Interviewer: The target's only tryptophan sits on a strand at the site in question. The protein is an HTH luxR-type domain-containing protein from an unclassified Pseudomonas.

Its sequence is: MDIVIGSWKGTVRAKFSPREMEAVLLCANNLTVKQAAKQMSISPDSVTKRLLSAKFKVGVSSIRALVLESLRLGFIADASYSVPADPDKQPRERQHDGIFLA

The starting 79-residue minibinder is: SIKEEVEEMLEENEEMIKMLDGEIKAENERFLSFLREMFRRASGSGASYSSILRIAKLFRRALIEALANEDADDEDDDQ

This is the structural model for those sequences.
Amino acid sequence: MDIVIGSWKGTVRAKFSPREMEAVLLCANNLTVKQAAKQMSISPDSVTKRLLSAKFKVGVSSIRALVLESLRLGFIADASYSVPADPDKQPRERQHDGIFLA
Amino acid sequence: SIKEEVEEMLEENEEMIKMLDGEIKAENERFLSFLREMFRRASGSGASYSSILRIAKLFRRALIEALANEDADDEDDDQ
């Protein structure tokens, strides 16, 4: 099940838990840790712990490197990218860059 | 054109990487190579260029932050 947040989505290749993926995607959308915590309704410390776990899984030490390496490894992708395995998740049109958590 | 926008962004990212040193420079050169390969494979597909441009912009943001700090301490400390 792919998670889509703003311009970015998680893929089935990712070794992230759902909460880790949510945090990584929020950071890819340029949210700070505090802003991500607000969106996730958890403490900033909890977001930091999830990002630390994600950083460990991809072998990086910064949030920006985490996002870039996740893109390179194919763990996250542009939300407009077509995923043939799940047709109800086809992005026919580019998603707006705003929030898309309705 | 969006292809020209991608070309311009890749050149800008390359110039920013030249201002980095050491392992950080090498890591960012590898990501630039990854992105240039995606661009080369796109072969005139507008949808592919849009995705590449979005990734290039995310990369640019990371490069700007790295250069602004010079300490290479890339943690969430502001913004």
């Amino acid at each position: 099940m792919d998670i889509v947040i703003g311009s970015w989505k998680g893929t089935v290749r990712a070794k992230f838990s759902p909460r880790e993926m949510e945090a990584v995607l929020l950071c890819a959308n340029n949210l700070t840790v505090k802003q991500a915590a607000k969106q996730m309704s958890i403490s900033p410390d909890s977001v930091t712990k999830r990002l630390l776990s994600a950083k460990f899984k991809v072998g990086v030490s910064s949030i920006r490197a985490l996002v870039l390496e996740s893109l390179r490894l194919g763990f996250i992708a542009d939300a407009s990218y077509s995923v043939p395995a799940d047709p109800d998740k086809q992005p026919r049109e580019r998603q707006h860059d705003g929030i898309f958590l309705a | 054109s969006i292809k020209e926008e991608v070309e311009e962004m890749l050149e800008e990212n390359e110039e920013m990487i030249k201002m980095l040193d050491g392992e950080i420079k090498a890591e960012n050169e590898r990501f630039l190579s990854f992105l240039r390969e995606m661009f080369r494979r796109a072969s005139g597909s507008g949808a592919s260029y849009s995705s590449i441009l979005r990734i290039a912009k995310l990369f640019r943001r990371a490069l700007i932050e790295a250069l602004a700090n010079e300490d290479a301490d890339d943690e969430d400390d502001d913004q």

How do they meet?

Designer: The binder's second and third helices lie against that tryptophan, Trp8, and a helical stretch of the target from Arg64 to Arg72. Its acidic fourth helix reaches target Ser62. All structures and outcomes here are computed, not measured. At each step a script makes substitutions in the working design, the best binder so far, and the result is compared with that design.

Interviewer: Would A47E/D74I count as affinity-maturing?

Designer: No, it erodes predicted affinity and is dropped. Binder Glu47, in the third helix, gains a contact with target Tyr81, but Ile74 loses the one Asp74 makes with target Ser62. The pose also shifts, so neither substitution can be singled out.

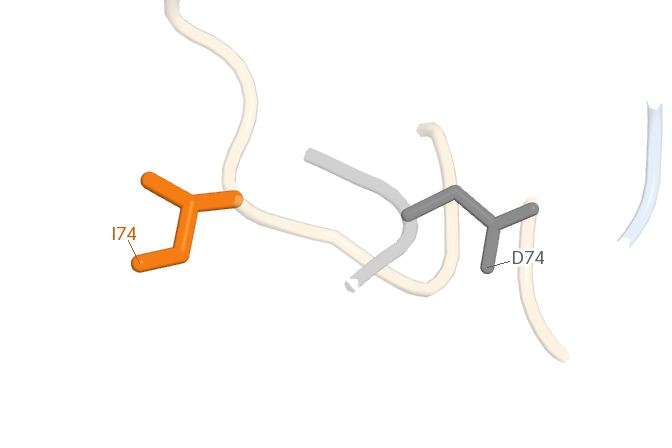
D74I, with the old binder laid onto the new pose, the old side chain gray and the new orange; target residues, blue in close-ups, are too distant to draw here. The close-ups each come from a single predicted structure, whose polar contacts are dashed; only those that persist from model to model count as bonds in the text.

Interviewer: F31L/E65K: good idea or bad idea for binding?

Designer: Bad idea; predicted binding drops sharply, and the binder has no reliable placement. In the working design, Phe31 rests against target Leu68 and Arg72, while Glu65 forms a salt bridge with target Arg64. Leucine offers less surface and lysine reverses the charge, so either could be responsible.

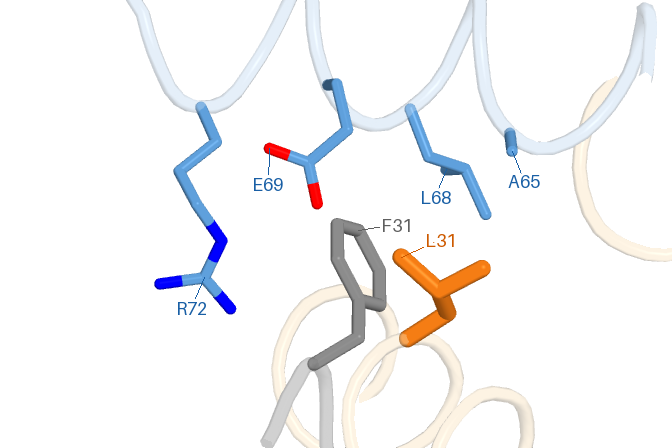
F31L beside target Ala65, Leu68, Glu69 and Arg72.

Interviewer: Is binding gained or reduced with S51Y/R54Y?

Designer: Greatly reduced in the prediction, with no dependable pose. Binder Ser51 and Arg54 both meet target Asp78, the arginine forming a salt bridge and also touching target Trp8. Two tyrosines remove that charge pairing and may crowd the spot.

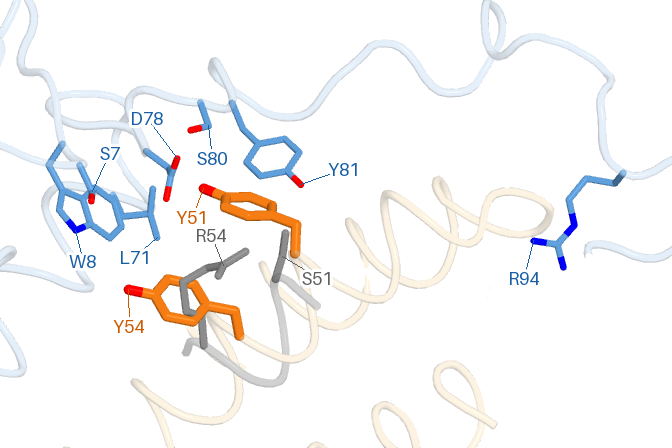
S51Y/R54Y near target Trp8, Leu71, Asp78 and Tyr81.

Interviewer: Does S50A/I55R mature affinity?

Designer: No, expected affinity falls steeply, and the complex becomes uncertain. Binder Ser50 has no steady partner, but Ile55 sits against target Trp8 and Leu71. Putting a charge into that hydrophobic patch is the likelier cause.

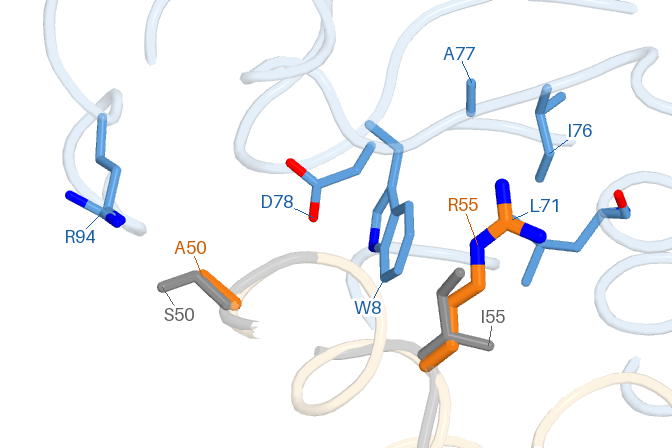
S50A/I55R laid onto the earlier pose, near target Trp8, Leu71 and Asp78.

Interviewer: Is L58F/E65P a good or bad idea?

Designer: Bad; modelled binding drops. Binder Leu58 touches target Trp8 and Val67, whereas Phe58, in a shifted pose, leaves the tryptophan and meets target Ala28, Arg64, Val67 and Leu68. Binder Pro65 loses the salt bridge to target Arg64 and may distort the third helix. Binder Arg54 also packs against target Ser7 instead of Asp78.

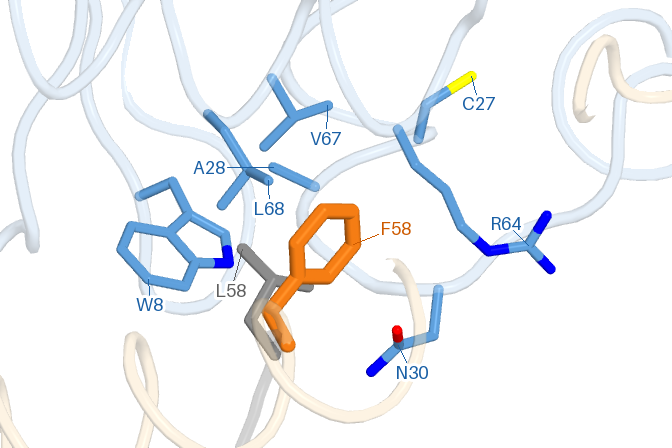
L58F among target Trp8, Ala28, Arg64, Val67 and Leu68.

Interviewer: Does F31Q/R61K gain or lose binding?

Designer: It is predicted to lose a great deal, leaving no trustworthy pose, so the starting sequence remains the working design. Glutamine is polar and probably replaces the ring poorly against target Leu68. Lysine may also miss the hydrogen bond from binder Arg61 to target Asn30.

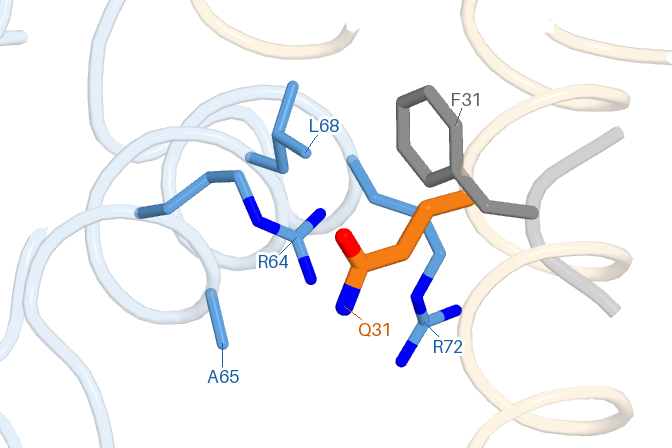
F31Q beside target Arg64, Ala65, Leu68 and Arg72.

Interviewer: Would D74L/D77Q be an affinity-maturing change?

Designer: Yes, predicted affinity improves, and both enter the working design. As the pose shifts, binder position 74 trades target Ser62 for glancing contacts with target Val33 and Ile63, hydrophobic neighbours that may suit leucine. Binder position 77 has no steady partner before or after. Such light contacts explain little of the gain.

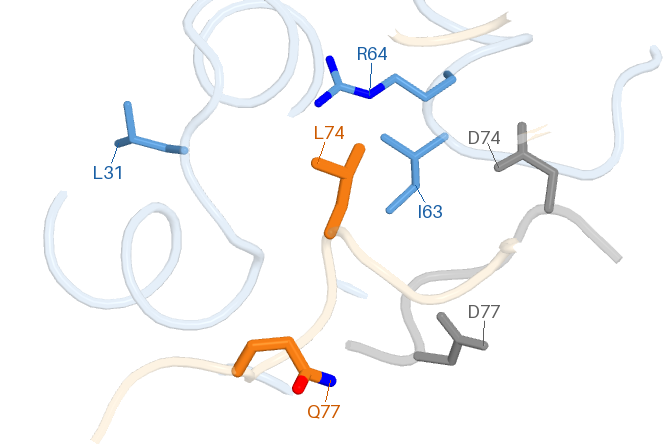
D74L/D77Q near target Leu31, Ile63 and Arg64, with the old binder laid onto the new pose.

Interviewer: F34Y/R61Y: good idea or bad?

Designer: Bad; computed binding falls heavily, and no pose is convincing. Binder Phe34 lies against target Leu71 and Arg72, where an added hydroxyl may fit poorly. Binder Arg61 sits close to the like charge of target Arg64, but also hydrogen bonds to target Asn30, and tyrosine may sacrifice that bond.

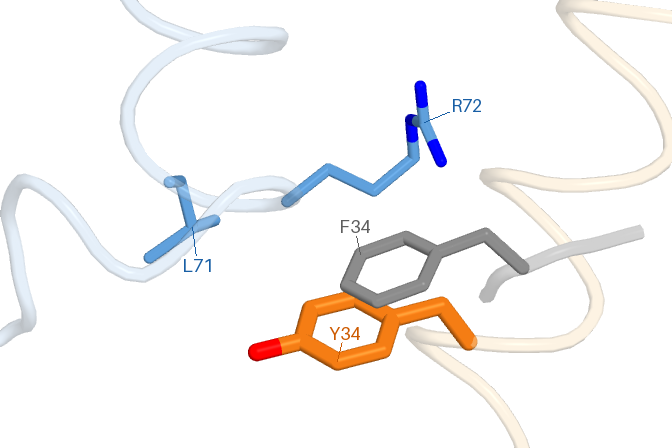
F34Y beside target Leu71 and Arg72.

Interviewer: Is binding gained or reduced with A62L?

Designer: Gained, by prediction, and the substitution is kept. In the binder's third helix, Ala62 reaches only target Arg64, while leucine also reaches target Val67 and Leu68. The added hydrophobic packing plausibly outweighs the hydrogen bond lost between binder Arg54 and target Ser80 as the pose adjusts.

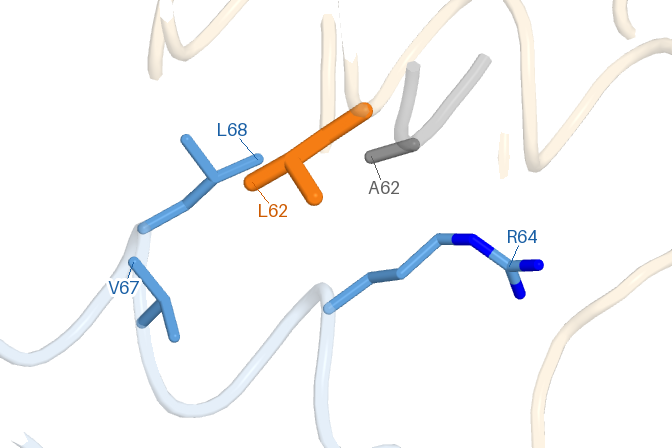
A62L beside target Arg64, Val67 and Leu68.

Interviewer: Is F31V/A66L affinity-maturing?

Designer: No, modelled affinity erodes severely, and the binder cannot be placed with confidence. Valine is probably too short to cover target Leu68, Leu71 and Arg72 as binder Phe31 does. Binder Ala66 only grazes target Arg64, and enlarging it may add to the cost.

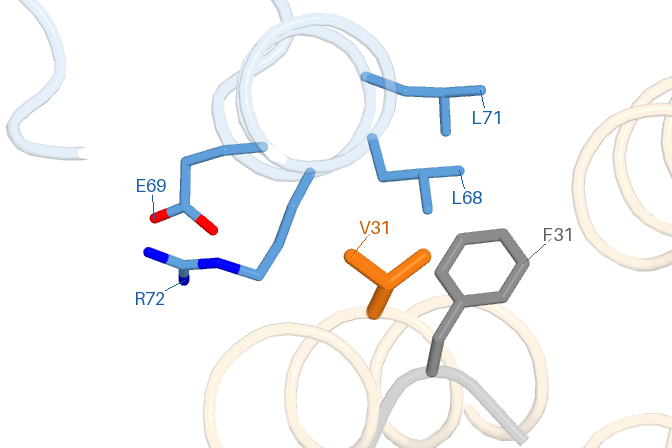
F31V beside target Leu68, Glu69, Leu71 and Arg72.

Interviewer: And A66W, a good or bad idea?

Designer: Bad; expected binding drops. Tryptophan reaches target Arg64, Ala65 and Leu68, and binder Arg54 regains its hydrogen bond to target Ser80, so the contacts do not explain the loss. Perhaps the bulky ring pushes the binder into a less favorable position.

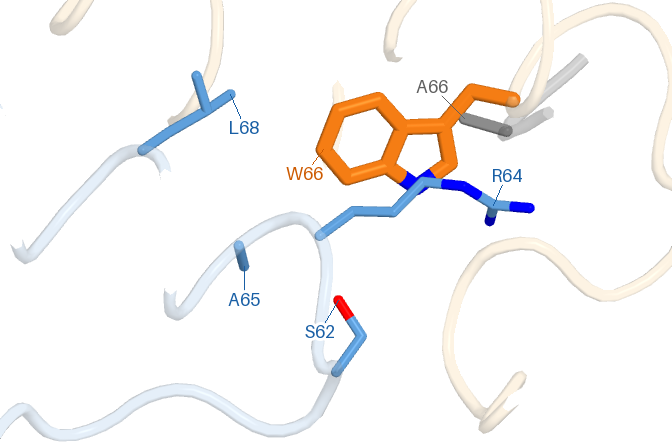
A66W near target Ser62, Arg64, Ala65 and Leu68.

Interviewer: Does binding rise or fall with R61W/E75D?

Designer: It is predicted to fall. Binder Trp61 still touches target Asn30 but lacks the hydrogen bond that Arg61 now makes to the backbone of target Ala28. The pose moves, and binder Arg30 loses its packing against target Arg72. Binder Asp75 gains a salt bridge with target Lys55 and contact with target Ile63, apparently too little to compensate.

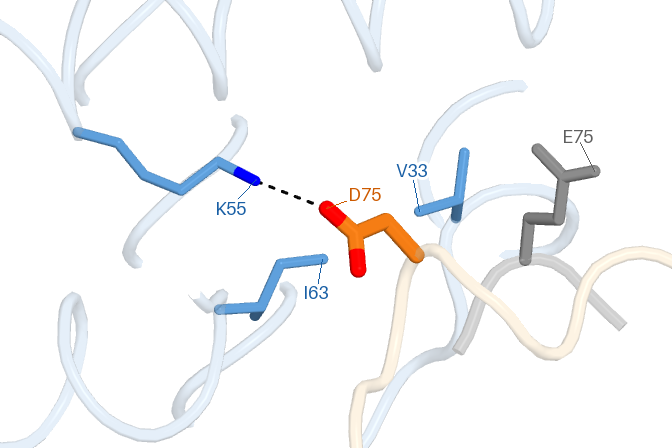
E75D near target Val33, Lys55 and Ile63, with the old binder laid onto the new pose.

Interviewer: Would D71Y/E75F mature affinity?

Designer: No, computed affinity stays about flat, and the pair is not kept. Binder Asp71's salt bridge to target Arg64 disappears, as does Glu75's faint contact with target Thr32, and neither ring finds a steady partner. In the shifted pose, a hydrogen bond from binder Arg54 to target Ser80 may offset the losses.

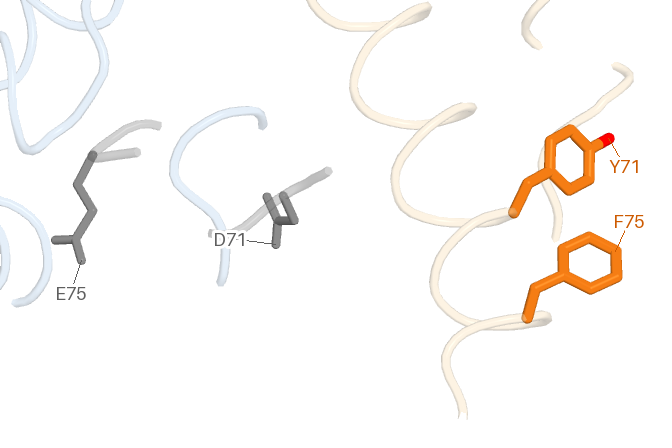
D71Y/E75F, with the old binder laid onto the new pose and no target residue near enough to draw.

Interviewer: F31L/D76G: good or bad for binding?

Designer: Bad; predicted binding plunges, without a credible pose. Binder Asp76 merely brushes target Thr32 and Lys34, though glycine could loosen its helix. Replacing binder Phe31 has now accompanied a large loss with four different companion substitutions, which suggests that its ring matters against target Leu68, Leu71 and Arg72.

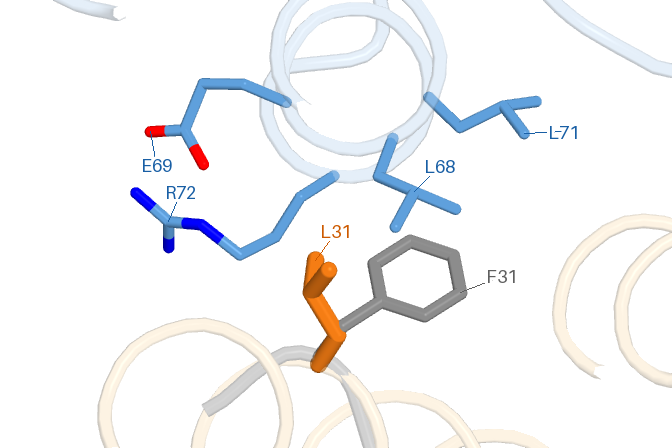
F31L laid onto the earlier pose, beside target Leu68, Glu69, Leu71 and Arg72.

Interviewer: Is binding gained or reduced with E27L/S43K?

Designer: Gained in the prediction, and both carry forward. Glu27, in the binder's second helix, hardly reaches target Ala65, whereas leucine settles against target Ala65 and Leu68. The binder's loop position 43 has no steady contact either way, so the hydrophobic match is the likelier contributor. The pose shifts, costing binder Ser51 its packing against target Asp78.

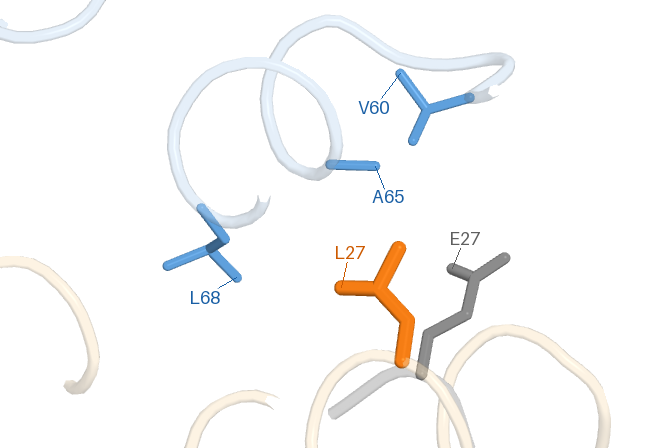
E27L beside target Val60, Ala65 and Leu68.

Interviewer: Is G46L/D73G a good idea or a bad one?

Designer: Good; modelled affinity rises, and both are kept. Binder position 46, in the third helix, has no steady target contact before or after, and Gly73 gives up Asp73's slight touch on target Arg64. The pose moves, but these contacts do not account for the improvement.

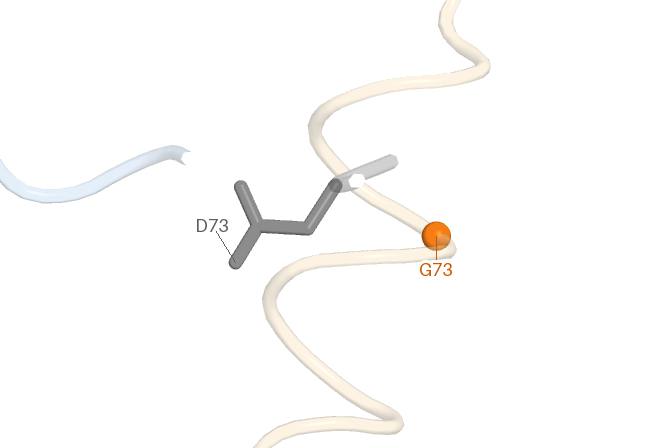
D73G, with the old binder laid onto the new pose and no target residue near enough to draw.

Interviewer: Which design comes out best overall?

Designer: The one carrying E27L/S43K/G46L/A62L/D73G/D74L/D77Q. It is predicted to bind far better than the start, with a confidently modelled interface.

Its sequence is: SIKEEVEEMLEENEEMIKMLDGEIKALNERFLSFLREMFRRAKGSLASYSSILRIAKLFRRLLIEALANEDAGLEDQDQ

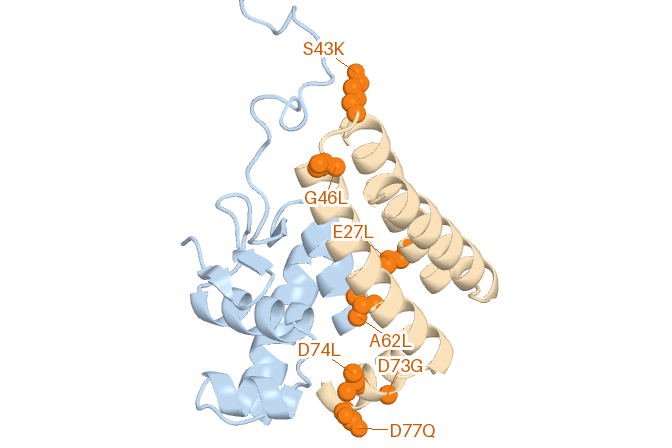
The final complex, with the target pale blue, the binder pale orange and side chains that differ from the start as orange spheres.

Interviewer: So what does this target want from a binder?

Designer: The predictions favor hydrophobic cover for the target helix bearing Ala65, Val67, Leu68 and Leu71. The binder supplies it with phenylalanines at 31, 34 and 59 and leucines at 27 and 62, although only the gain from Leu62 is isolated. Its aliphatic Ile55 and Leu58 cover target Trp8.

Around that core, the favored design is polar. Binder Arg54 forms a salt bridge with target Asp78, the small binder Ser48 and Ser51 hydrogen bond to target Tyr81 and Asp78 respectively, and binder Arg61 lies against target Asn30. The binder's own Asp78 pairs with target Lys55 and Thr48.

The predictions disfavor tryptophan at binder position 66, despite its extra contacts. Less certainly, because the substitutions come in pairs, they argue against replacing the binder's Phe31 or Arg61, putting a charge at 55, tyrosines at 34, 51 and 54, phenylalanine at 58, or lysine or proline at 65.